Engineer: The target is GDP/GTP pyrophosphokinase from Enterobacterales: MADSGEMLDEVRSQVFDDRVYVFTPKGDVVDLPAGSTPLDFAYHIHSDVGHRCIGAKIGGRIVPFTYQLQMGDQIEIITQKQPKP

The starting nanobody, numbered sequentially along its chain, is: QVQLVESGGGLVQAGGSLRLSCAASGFTSDNRIMAWYRQAPGKEREWVAAISWEEGDTRYADSVKGRFTISRDNAKNTVYLQMNSLKPEDTAVYYCNVLYVDEDGDLYEYWGQGTQVTVSA

Structure prediction before any mutation:
């Protein structure tokens, strides 16, 4: 028999693949479509954040823009530097 | 420990090409984003291009898209900026930049000394 855990994970994946829930560094929850990337997250926060995004940090690691966000990820967007006035 | 050394700058006529190099040392991991910035006289430093080290994902400022290409050589720990179709407006000191994440998840930033690019009309 397929073990219960494997079948449950498959069902969860199919049923909940429409959404992924991730966190800001402050702990706020962000609800995004499954398959969303750090760039999608950045634009969801604000269009300026998306435009200035040059990377993202998740779990202490810099991730590629093609990384697909996982349930529970905490995402820090890295933006290009702006000069001080 | 981390050091960035730019090279490849010089004087070039408009329409010409240059390739900048940024040799990096002192890293123990691929957990970083490398970038080029530039600063023209009397202007603020502006971002030009970035590349994630591990995956090679690239992004460019609108003013250089289609003309500049950022790339890396993992074996030489070196980042390049190929600059084609150069314009006088590209005249600036070009700086290599790295954003490095250590084992504790802390983000650090390092800059090179800069290399002058001058594009004559």

Analyst: Every structure here is a computed model, and every binding outcome is a prediction rather than a measurement.

Engineer: What does the binder change V101A, in CDR3, do to the interaction with the target?

Analyst: It is predicted to loosen it. Valine rests against the target's K57 and I62, and with alanine the model finds no reliable pose. A lone methyl group is probably too short to cover that surface.

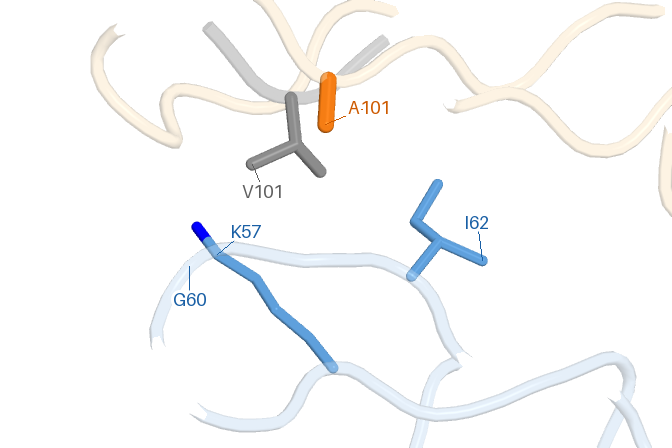
V101A beside target K57, G60 and I62, with the old side chain gray, the new one orange and target residues blue. Throughout, dashed lines are the polar contacts of just the one model drawn; the description keeps to bonds found in a majority of the models.

Engineer: Is binding preserved in the mutant with S52I in CDR2 and E103D in CDR3?

Analyst: Preserved and improved, by prediction, so both changes enter the running best. Serine has no stable contact, whereas isoleucine reaches the hydrophobic I62 and F65 of the target. Binder position 103 makes no lasting contact either way. The added packing is a plausible cause, though neither change is tested alone.

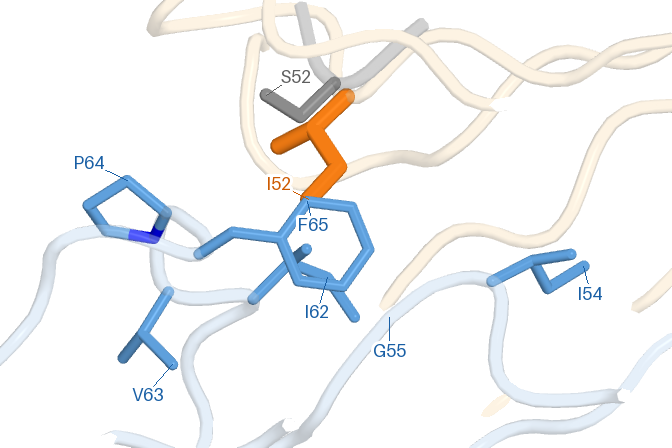
S52I among target residues including I62 and F65.

Engineer: How does R32P in CDR1 with E54Q in CDR2 fare against the running best?

Analyst: It fares far worse in the prediction. The binder's R32 only grazes target I62, while its E54 forms a salt bridge with target R61. The mutant has no convincing pose. Glutamine removes the charge and proline may distort the loop, so either could be responsible.

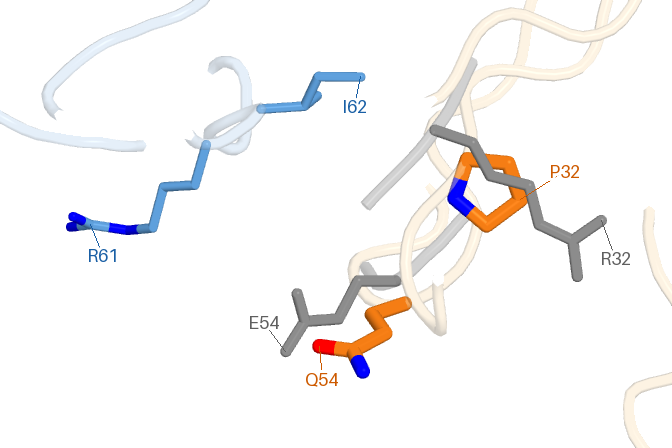
R32P and E54Q near target R61 and I62.

Engineer: Do R59W in CDR2 and E109D in CDR3 together make this a weaker binder?

Analyst: Yes, a much weaker one is predicted. Binder R59 hydrogen-bonds to the backbone of target G50 and C53 and leans on F65, while binder E109 packs and forms a salt bridge with target K81. The mutant cannot be placed with confidence, and this pair alone doesn't show which change is at fault.

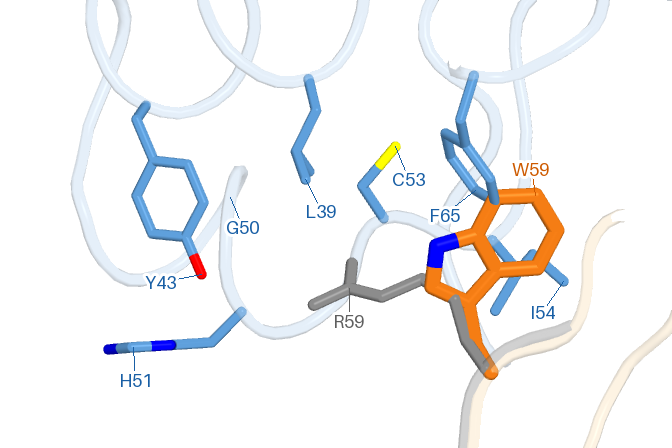
R59W laid onto the earlier design's pose, near target G50, C53 and F65.

Engineer: What do I33D in CDR1 and G105F in CDR3 do to the interaction?

Analyst: They are expected to loosen it greatly. Binder I33 nestles against target I54, I62 and I78, and the backbone of binder G105 hydrogen-bonds to target K57. No dependable pose emerges afterward. Burying a charge among isoleucines is usually costly, and a ring in place of glycine may crowd the loop, but the effects can't be separated.

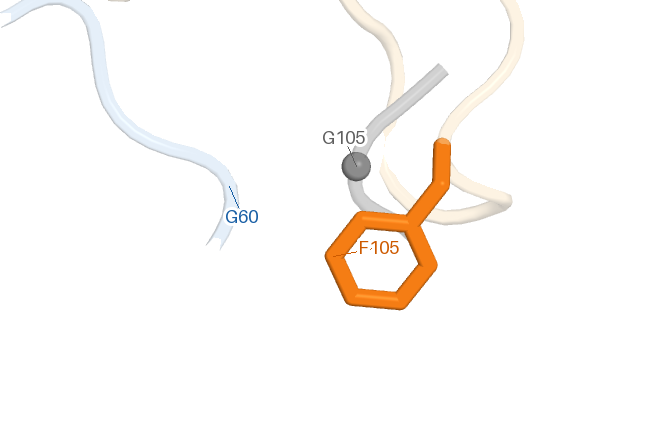
G105F overlaid on the earlier design's pose, beside target G60.

Engineer: Is binding preserved with E54Y in CDR2?

Analyst: No, predicted binding is reduced. Glutamate pairs with target R61, and with tyrosine the binder's placement becomes uncertain. A neutral ring cannot form that salt bridge, which suggests the negative charge matters.

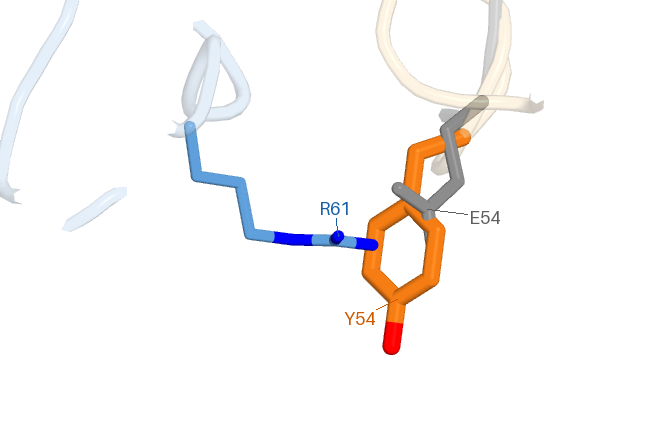
E54Y next to target R61.

Engineer: How does E109D on its own compare with the running best?

Analyst: It fares better in the prediction and is carried forward. The shorter aspartate still lies against target K81, although glutamate's salt bridge is absent from this model, so the contacts don't explain the gain. The result does point to R59W as the damaging half of the earlier pair.

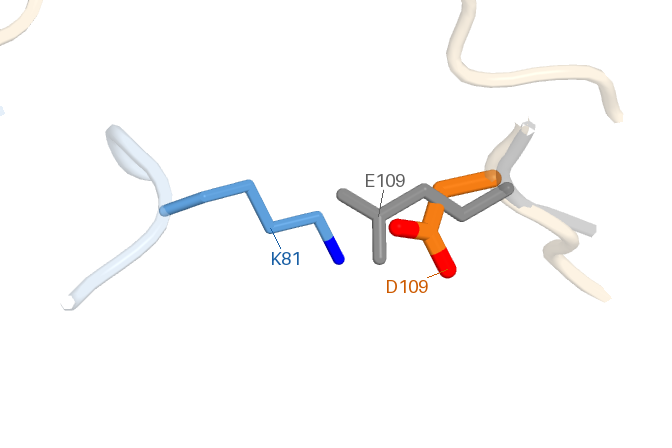
E109D alongside target K81.

Engineer: Does R59G in CDR2 make this a weaker binder?

Analyst: Yes, far weaker, as computed. Glycine has no side chain to reach the backbone of target G50 and C53 or to cover F65, and the model settles on no clear pose. Added backbone flexibility may also hurt.

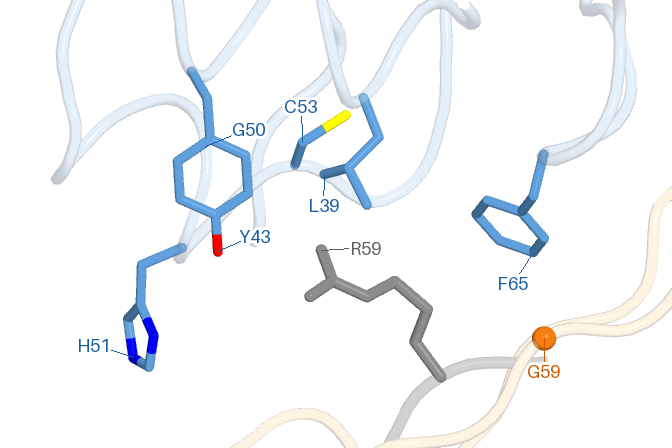
R59G with target residues including G50, C53 and F65.

Engineer: And what does R59H do to the interaction?

Analyst: It sharply loosens the modelled interaction, leaving no trustworthy pose. Histidine can donate hydrogen bonds, but it is shorter than arginine and mostly neutral. Taken with glycine and tryptophan, this suggests that the patch around target G50, C53 and F65 suits arginine's long reach and guanidinium tip.

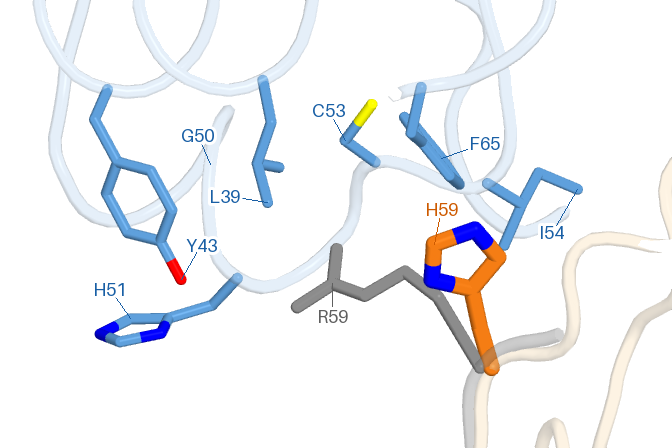
R59H laid onto the earlier design's pose, by target G50, C53 and F65.

Engineer: Is binding preserved with A50L in CDR2?

Analyst: No, it is predicted to fall steeply. Alanine already touches target I54, and the leucine mutant has no well-defined placement. Leucine suits an isoleucine neighbor chemically, so the likely problem is a lack of room.

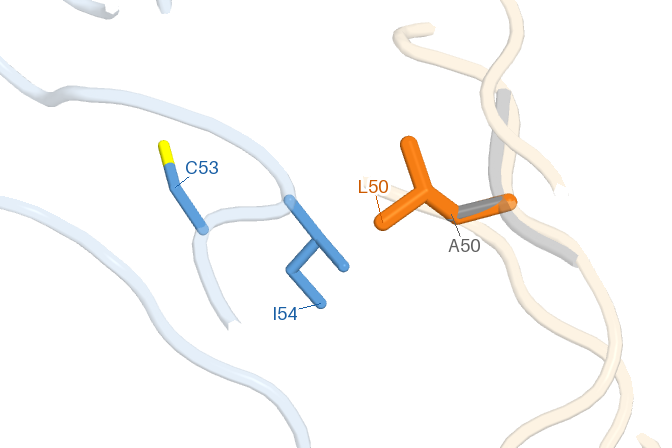
A50L superimposed on the earlier design's pose, near target C53 and I54.

Engineer: How does D57W in CDR2 with V101F in CDR3 fare?

Analyst: About equally, by prediction, so the running best stays as it is. Tryptophan keeps aspartate's packing against target P64 and F65 and adds T66, but gives up the hydrogen bond to the F65 backbone. Phenylalanine keeps valine's contacts with target K57 and I62 and adds I78. Elsewhere, binder D109 loses touch with target K81. The gains and losses may cancel.

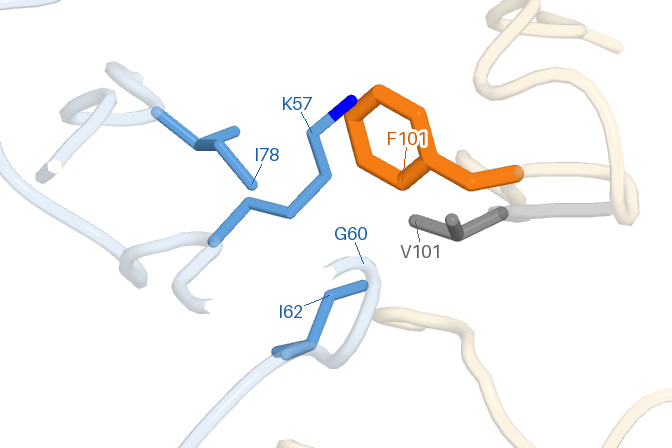
V101F amid target K57, G60, I62 and I78.

Engineer: Does E55W in CDR2 weaken the binder?

Analyst: No, it is predicted to bind far more strongly, and this mutant becomes the running best. Glutamate touches only target P64. Tryptophan spreads across V63 and P64 and hydrogen-bonds to the backbone of target I62. A broad ring probably covers this nonpolar loop surface much better than a carboxylate, which prefers water.

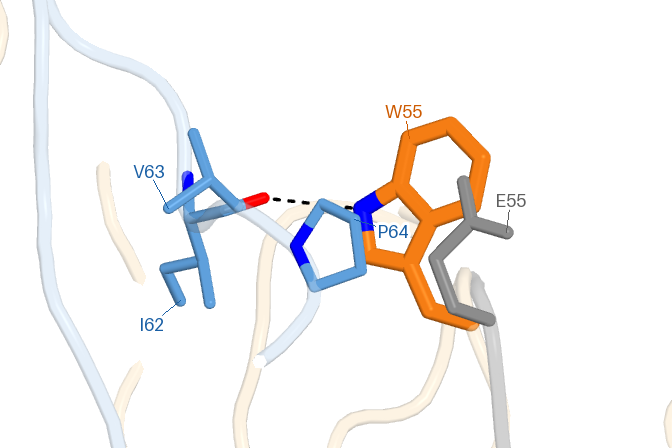
E55W beside target I62, V63 and P64.

Engineer: What does D57S in CDR2 do to the interaction?

Analyst: It loosens the predicted interaction a great deal. Serine still touches target F65, but loses aspartate's hydrogen bond to that residue's backbone and its contact with P64. The earlier tryptophan also lacks the bond, but packs more widely and comes with V101F. Serine may suffer because nothing makes up for its losses.

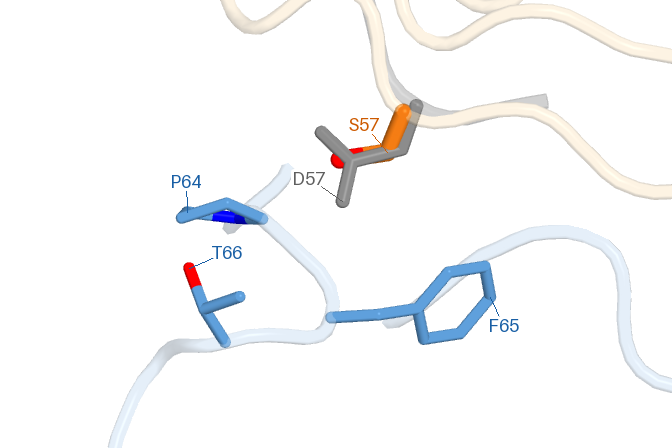
D57S near target P64, F65 and T66.

Engineer: Is binding preserved with I52Q in CDR2?

Analyst: Yes, essentially preserved in the model, and isoleucine stays in the running best. Glutamine lies against the same target residues, I62 and F65. Its methylene groups can supply packing, so reaching this patch may matter more than being wholly hydrophobic.

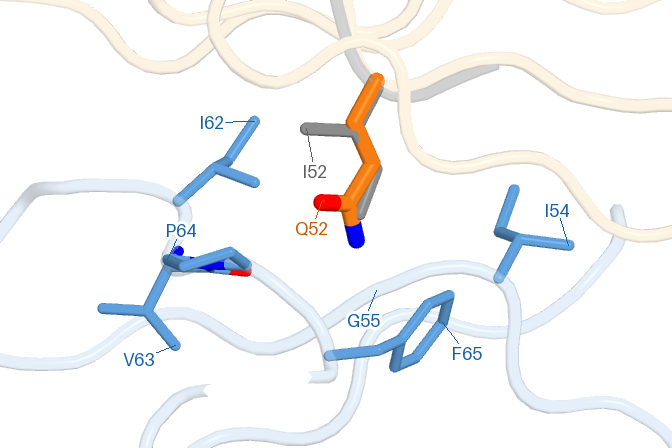
I52Q with target residues including I62 and F65.

Engineer: How does W55F in CDR2 fare against the running best?

Analyst: It is predicted to fare about equally, so tryptophan is kept. Phenylalanine still covers target V63 and P64 but cannot hydrogen-bond to the I62 backbone. That bond therefore looks dispensable, with ring packing the likelier source of the benefit.

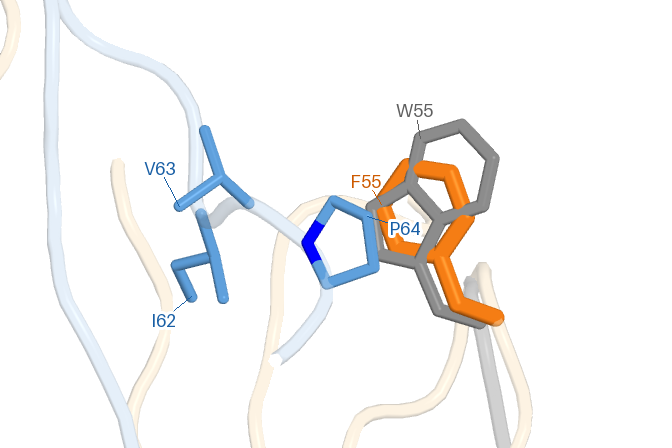
W55F next to target I62, V63 and P64.

Engineer: Does W55D make this a weaker binder?

Analyst: Yes, it is expected to be far weaker. Aspartate touches target P64 but loses V63 and the bond to I62, and a new contact between binder I52 and target P64 doesn't compensate. Both acids do poorly here relative to the aromatics, consistent with a surface that favors broad nonpolar cover.

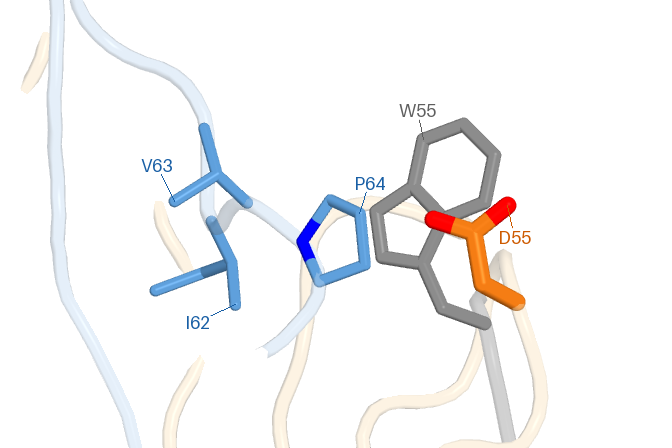
W55D alongside target I62, V63 and P64.

Engineer: Which design is best overall?

Analyst: The one carrying S52I, E55W, E103D and E109D, which is predicted to bind far better than the start and has a confidently modelled interface. Its sequence is: QVQLVESGGGLVQAGGSLRLSCAASGFTSDNRIMAWYRQAPGKEREWVAAIIWEWGDTRYADSVKGRFTISRDNAKNTVYLQMNSLKPEDTAVYYCNVLYVDDDGDLYDYWGQGTQVTVSA

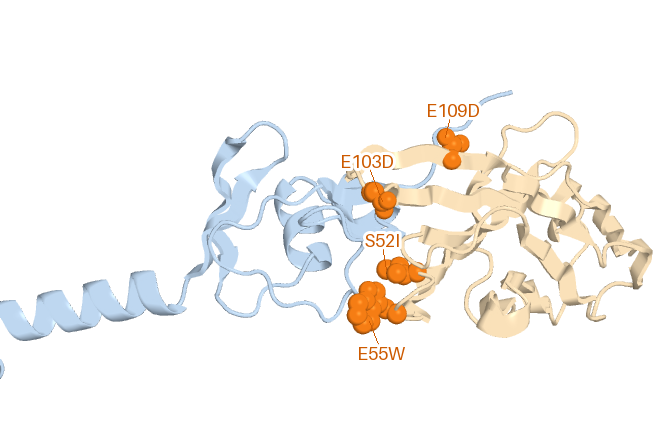
The whole final complex, with the target pale blue, the binder pale orange and the side chains that differ from the start as orange spheres.

Engineer: What does this target want from a binder?

Analyst: The predictions favor CDR2 covering the target loop from I62 to F65. That means an aromatic ring at binder position 55 and a side chain at 52 long enough to reach, such as isoleucine or glutamine. Nearby, they favor keeping the binder's hydrophobic I33 against target I54, I62 and I78, a small alanine at binder position 50, and at least valine's bulk at 101.

Among the binder's polar residues, they favor E54 opposite target R61, D57 at the backbone of target F65, and D109 beside target K81, where the final model does show a salt bridge. Arginine is preferred at binder position 59, although the final model retains only its packing on target F65, so the role of its hydrogen bonds is uncertain. The binder's N31, Y37 and W47 also line the interface, but their preferences are untested.

The predictions argue against an acid at binder position 55, extra bulk at 50, trimming 57 to serine or 101 to alanine, neutralizing E54 and replacing R59. R32P, I33D and G105F also warrant caution, though each is seen only alongside another change.